# Nanobody substitutions at the interface with mRNA interferase YafQ

Target, bacterial YafQ: MLRITYHNRFKKDFKKAKSRGLNMSHLNEVITMLAEEQPLPAKYREHSLTGNYKGFLECHVEPDWLLIYERRSDELILLLYRTGTHSDLF

Starting nanobody: QLQLVESGGGLVQAGGSMRLSCAASRNIFLFEMGWHRQAPGKQRELVAKIILDFPDYADSVKGRFTISRDNTKNTVYLQMNSLKVEDTAVYYCAAENKNRGLTYWGQGTQVTVSS

Co-folded model of the target and the binder:
Amino acid sequence: MLRITYHNRFKKDFKKAKSRGLNMSHLNEVITMLAEEQPLPAKYREHSLTGNYKGFLECHVEPDWLLIYERRSDELILLLYRTGTHSDLF
Amino acid sequence: QLQLVESGGGLVQAGGSMRLSCAASRNIFLFEMGWHRQAPGKQRELVAKIILDFPDYADSVKGRFTISRDNTKNTVYLQMNSLKVEDTAVYYCAAENKNRGLTYWGQGTQVTVSS
Repeated sequence: MLRITYHNRFKKDFKKAKSRGLNMSHLNEVITMLAEEQPLPAKYREHSLTGNYKGFLECHVEPDWLLIYERRSDELILLLYRTGTHSDLF
Repeated sequence: QLQLVESGGGLVQAGGSMRLSCAASRNIFLFEMGWHRQAPGKQRELVAKIILDFPDYADSVKGRFTISRDNTKNTVYLQMNSLKVEDTAVYYCAAENKNRGLTYWGQGTQVTVSS
């Protein structure tokens, strides 16, 4: 199981998502699958990012709720970078 | 089915400290874990909750209580410091997964703070 690490931006994004009443249990379920190194089901649309997020992966917790993260498999780390809507993150 | 068993309650002097534990019968990664309390004649109230490693506290306990969890032991803790007589209550552990519509409660543990 990967060690979960939080970027400071993720901490702020998490509080914002929670204050908006988003289903934080769904986010926890997705993060748990990632930390356990389970392949995400296709509905979560995991893919690599480019541009300002080069080197990060993205998945869709909900259709307009994104999670941006990095797996550092050689260090056994899951870095949670950002979460929020497309508008929040792009 | 998830079972929750609280322990660690008892009698403590005002100003003292106590640590509650909540043992889960299986993996708790999918749950928002929390502690609630109910004093005689009052409504049950949220004390603290945690999802991932992000705690949230009732105003009445901020700075005095700390929620934490150990996912390897499927256990959630409530460290209670600077206890007040007003903290006297039955403390309940809860596990909630709103995405799956699941809520589970423990049977409670009594905390009594004497002056």

The site was mostly helical. Nanobody CDR2 lay against a patch formed by YafQ Tyr6, Phe10, Lys11, Phe14, Met24, Asn28 and Ile31, and paired with target Lys18. CDR1 met target Met1, Asn28 and Thr32, while CDR3 met target Asn23, His26 and Glu29. Numbering is sequential along each chain, not by an antibody scheme.

All structures and binding effects here were computed, and experiments would be needed to confirm them. Each variant carried substitutions in the reference, the best nanobody up to that point.

## CDR2 and the flanking loops

Tyrosine in place of both Lys49 and Phe54 was expected to reduce affinity. Lys49 had made no steady contact, whereas Phe54 had nestled among target Tyr6, Phe10, Lys11 and Phe14. The variant could not be placed reliably, and the effects of its substitutions could not be separated.

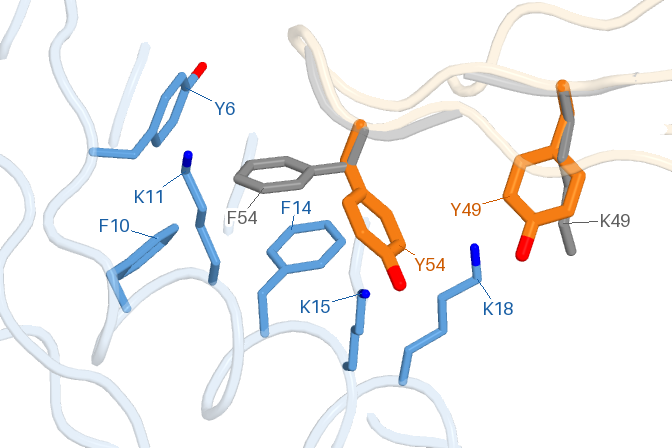
Tyr49 and Tyr54 laid onto the reference pose near target Tyr6, Phe14 and Lys18, with old side chains gray, new ones orange and target residues blue. Each close-up shows one of several predicted models, with close polar atoms joined by dashes; the text goes by what most predictions agree on, which may be fewer bonds.

Leucine in place of Asp56, with glutamine in place of Arg100, also lowered predicted affinity. The original residues had formed salt bridges with target Lys18 and Glu29, respectively. Removing their charges plausibly cost that attraction, although the variant's pose was uncertain.

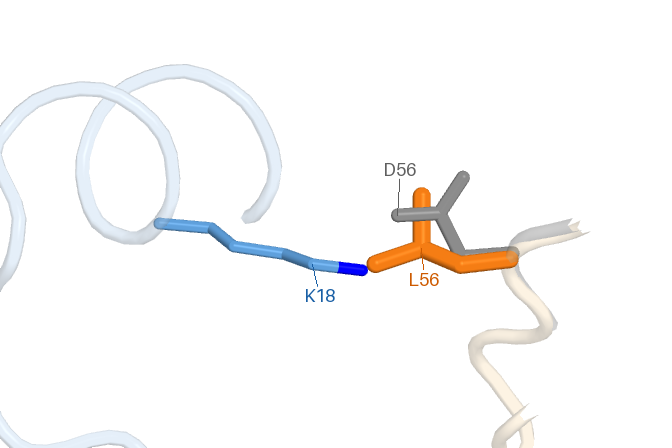
Leucine in place of Asp56, laid onto the reference pose beside target Lys18.

Leucine in place of Phe29 was expected to enhance affinity, and this variant became the reference. Phenylalanine had touched target Met1 and Thr32; leucine kept Thr32 and reached Ile4 instead of Met1. The smaller, branched side chain may have fitted this surface more closely.

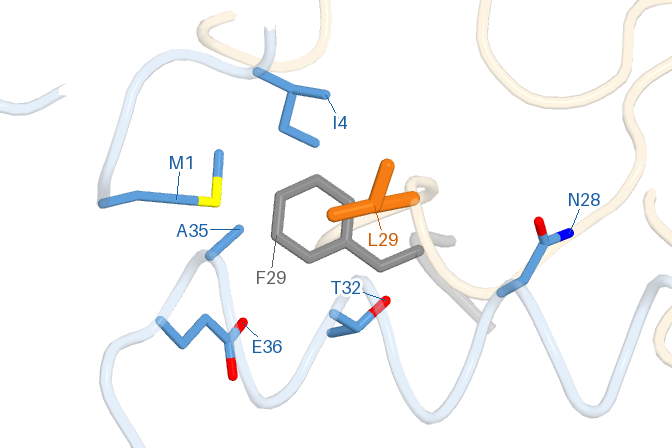
Leucine in place of Phe29, near target Met1, Ile4 and Thr32.

A large drop in predicted affinity followed from tyrosine in place of Phe54 alone. The packing against target Tyr6, Phe10, Lys11 and Phe14 gave way to an uncertain pose. Tyrosine adds only a hydroxyl, suggesting that this largely nonpolar pocket lacked either room or a partner for it.

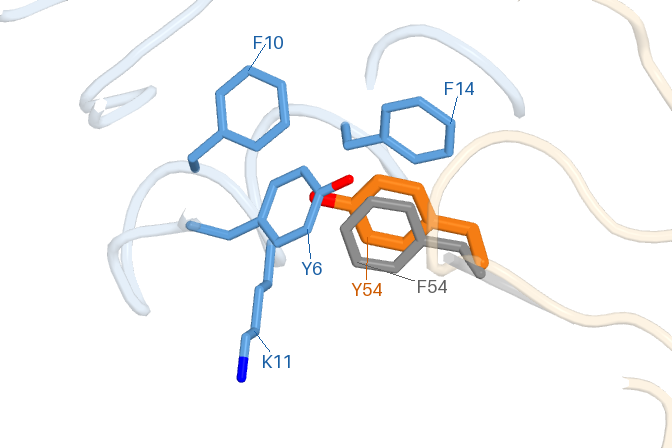
Tyrosine in place of Phe54, laid onto the reference pose among target Tyr6, Phe10, Lys11 and Phe14.

Threonine in place of Asp53 and lysine in place of Arg100 were together expected to reduce affinity sharply. Asp53 had hydrogen-bonded to target Tyr6, and Arg100 had paired with target Glu29. No dependable complex emerged, so keeping a positive charge at position 100 was not enough in this combination.

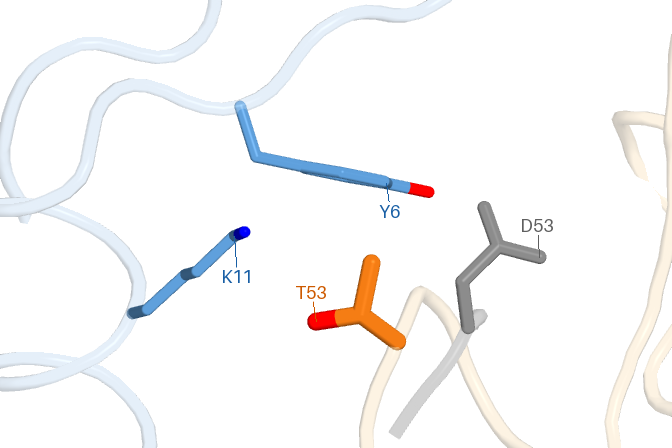
Threonine in place of Asp53, near target Tyr6 and Lys11.

## CDR3 and CDR1 along the target helix

With proline in place of Asn99, affinity was expected to fall. Asparagine had hydrogen-bonded to target Asn23 and rested against Ser25 and His26. Proline, which lacks a polar side chain, kept only Ser25. Added packing between nanobody Asp56 and target Lys18 apparently did not compensate.

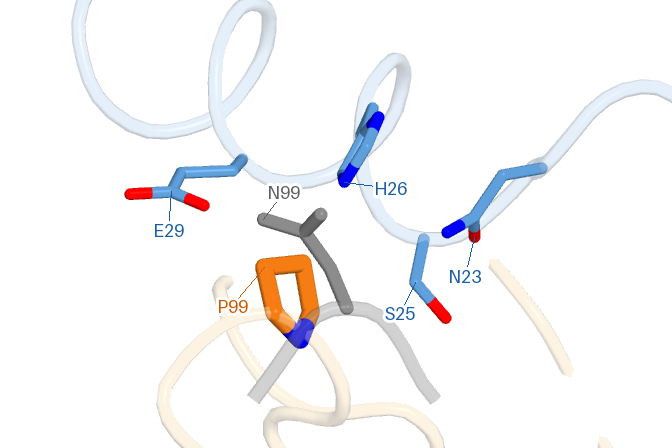
Proline in place of Asn99, near target Asn23, Ser25 and His26.

Proline in place of Leu30, combined with serine in place of Glu32, enhanced predicted affinity, and both were carried forward. Position 30 shifted its packing from target Glu29 to Thr32. Glu32 had only grazed target Ser25 and Asn28, and serine made no lasting contact. Nanobody Asn27 also gained a hydrogen bond to target Glu36, so CDR1 may have settled differently, though neither substitution could be credited alone.

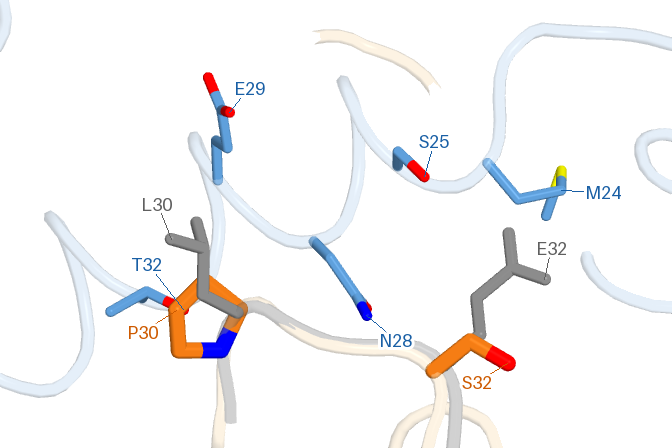
Proline in place of Leu30 and serine in place of Glu32, near target Asn28, Glu29 and Thr32.

## The hydrophobic patch and its surroundings

Arginine in place of Phe54 was expected to reduce affinity greatly. It removed the ring that had sat against target Tyr6, Phe10 and Phe14, and no reliable pose remained. Burying a charge there, beside target Lys11, was probably unfavorable.

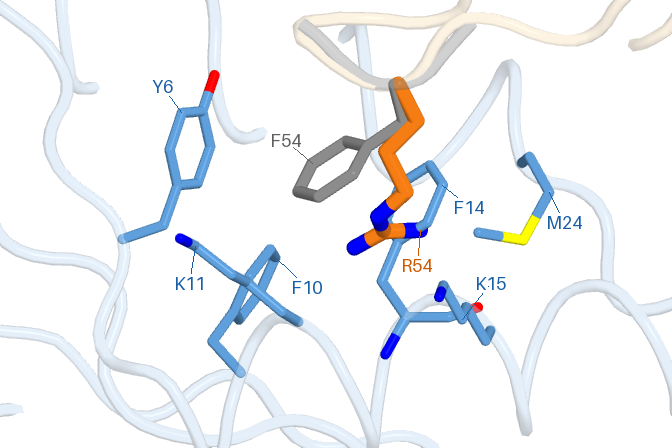
Arginine in place of Phe54, laid onto the reference pose near target Tyr6, Phe10, Lys11 and Phe14.

Predicted affinity fell steeply with aspartate in place of Leu52. In this reference, leucine had contacted target Tyr6, Phe14, Asn28 and Ile31. The variant's placement was unresolved, but a carboxylate would likely pay heavily for shedding water against such a nonpolar surface.

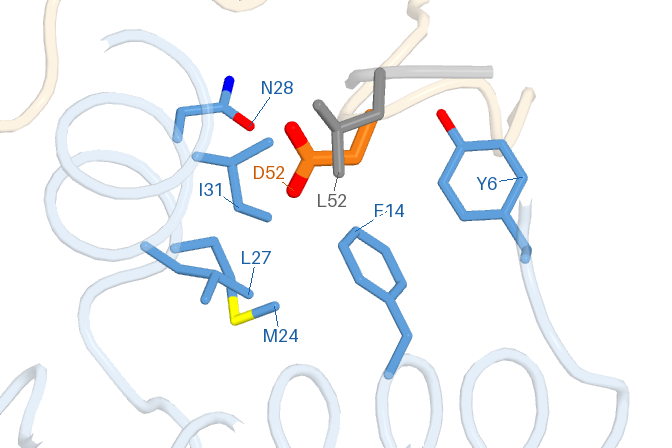
Aspartate in place of Leu52, laid onto the reference pose near target Tyr6, Phe14, Asn28 and Ile31.

Leucine in place of Phe54, with serine in place of Asn99, was expected to reduce affinity substantially. Leucine retained target Lys11 and Phe14 but lost Tyr6 and Phe10. Serine merely brushed target Asn23 and Glu29, to which asparagine had hydrogen-bonded. Nanobody Asp53 also lost its bond to target Tyr6, and Arg100 its packing against Glu29. Both replacements seemed too small to preserve the original contacts.

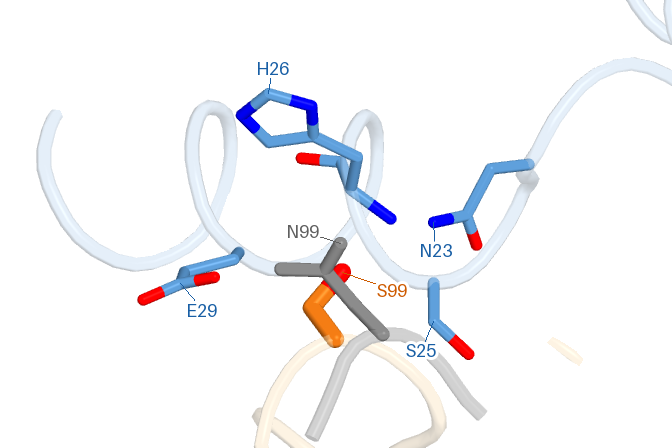
Serine in place of Asn99, near target Asn23, Ser25, His26 and Glu29.

## CDR1 beside target Asn28 and Thr32

Lysine in place of Pro30 and glutamate in place of Ser32 were expected to enhance affinity, giving a new reference. Lys30 stayed against target Thr32 and added a backbone hydrogen bond to Asn28, possibly because lysine has the backbone NH that proline lacks. Position 32 still had no steady partner. Nanobody Ile51 regained packing with target Met24 and Asn28, while Asn27 lost its bond to target Glu36, and Leu52 and Asn99 lost some packing. Because Glu32 was restored, the net gain over the earlier Leu30 reference belonged to Lys30.

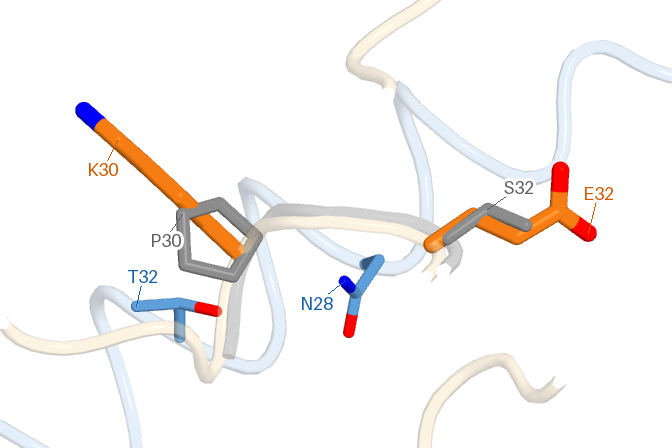
Lysine in place of Pro30 and glutamate in place of Ser32, near target Asn28 and Thr32.

## CDR2 packing and the polar CDR3 contacts

On this reference, arginine in place of Phe54 again caused a large predicted loss of affinity. With the aromatic contacts to target Tyr6, Phe10 and Phe14 removed, the complex could not be modelled with confidence. The altered CDR1 evidently offered no rescue.

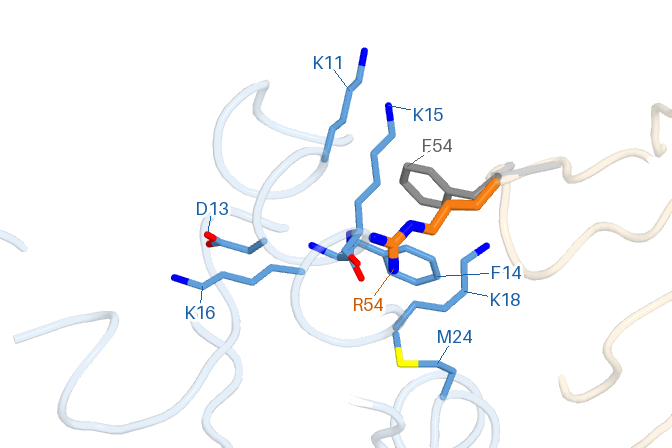
Arginine in place of Phe54, laid onto the reference pose near target Lys11, Phe14, Lys15 and Lys18.

Histidine in place of both Phe54 and Asn99 was expected to reduce affinity severely. The smaller, more polar ring may have suited the aromatic pocket poorly, and the amide that had bonded to target Asn23 and Glu29 was gone. Without a trustworthy pose, the cause remained open.

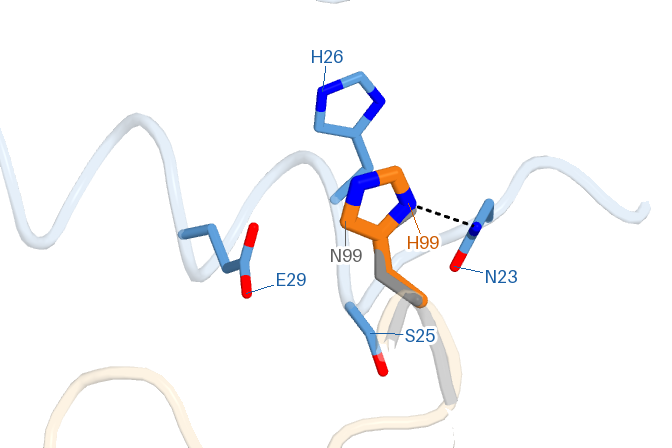
Histidine in place of Asn99, near target Asn23, His26 and Glu29.

Much lower affinity was predicted for tryptophan in place of Phe54 together with glutamate in place of Asp56. Tryptophan kept the pocket contacts and added target Lys15, while glutamate preserved the salt bridge to target Lys18. Nanobody Asp53 lost its hydrogen bond to target Tyr6, perhaps because the bulkier residues displaced the loop, but the contacts did not fully explain so large an effect.

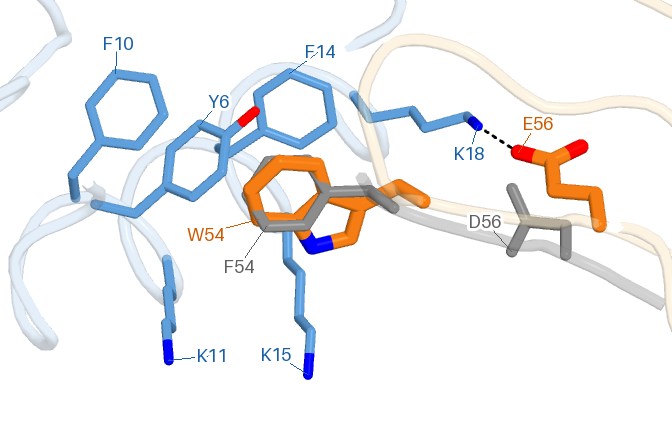
Tryptophan in place of Phe54 and glutamate in place of Asp56, near target Tyr6, Phe14, Lys15 and Lys18.

Serine in place of Ile51 was expected to reduce affinity. It traded packing against target Phe14, Met24 and Asn28 for a hydrogen bond to Asn28. Nanobody Leu29 and Lys30 lost their backbone bonds to that same asparagine, and Lys49 approached the like charge of target Lys18. New Lys30 contacts with target Glu29 and Thr32 appeared insufficient to offset this.

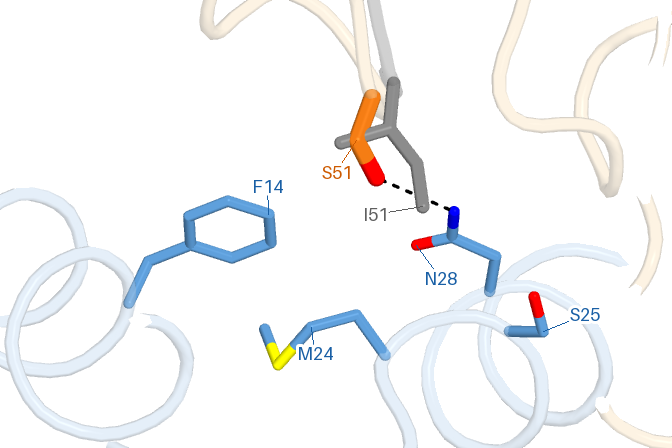
Serine in place of Ile51, near target Phe14, Met24 and Asn28.

Valine in place of Ile51, with aspartate in place of Asn97, greatly reduced predicted affinity. The shorter valine lost target Met24. Asn97 had hydrogen-bonded to target Glu29, whereas aspartate made no steady contact and may have been repelled. Nearby, nanobody Lys98 lost its backbone bond to target Ser25, and Asn99 gained a bond to the Ser25 backbone but lost packing against His26 and Glu29. Either substitution could have contributed.

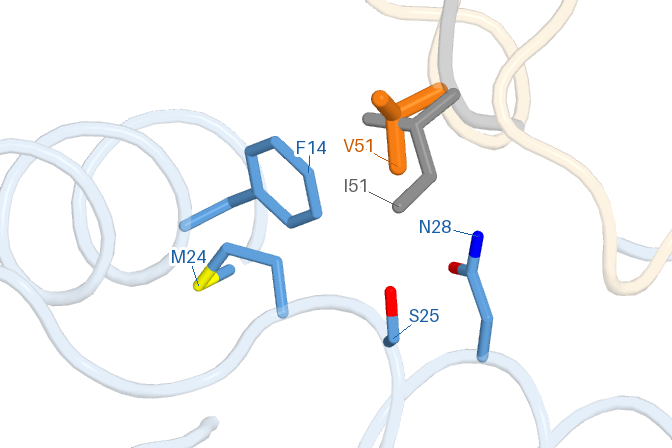
Valine in place of Ile51, near target Phe14, Met24 and Asn28.

## The interface as a whole

The best design carried leucine in place of Phe29 and lysine in place of Leu30, which together were expected to enhance affinity greatly over the start. Its interface was predicted with confidence.

Final nanobody: QLQLVESGGGLVQAGGSMRLSCAASRNILKFEMGWHRQAPGKQRELVAKIILDFPDYADSVKGRFTISRDNTKNTVYLQMNSLKVEDTAVYYCAAENKNRGLTYWGQGTQVTVSS

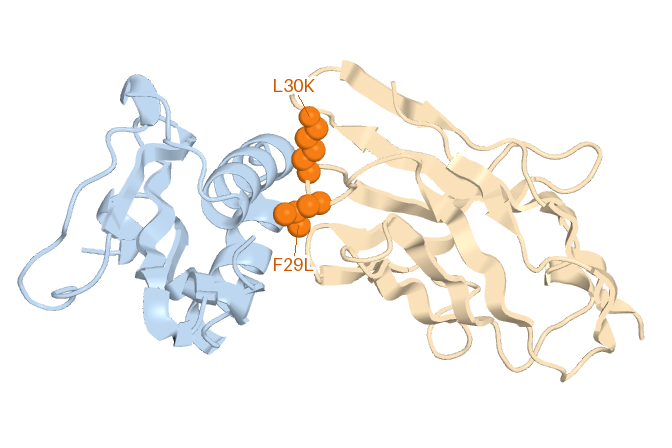
The final complex, with YafQ pale blue, the nanobody pale orange, and the Leu29 and Lys30 side chains as orange spheres.

The predictions favored a hydrophobic CDR2 core, with Phe54 in the pocket of target Tyr6, Phe10, Lys11 and Phe14, Ile51 reaching target Met24, and Leu52 against target Ile31. Around it, they favored keeping matched polar partners: Asp53 for target Tyr6, Asp56 for target Lys18, and Asn97, Asn99 and Arg100 around target Glu29, although most of these were changed only in pairs. In CDR1, the source of the gains, they preferred leucine at 29 against target Ile4 and Thr32, and lysine at 30 with its backbone bonded to target Asn28. They argued against every tested replacement of Phe54, a polar side chain at 51, a negative charge at 52, proline at 99, and combinations that stripped the salt bridges or set an acid beside target Glu29.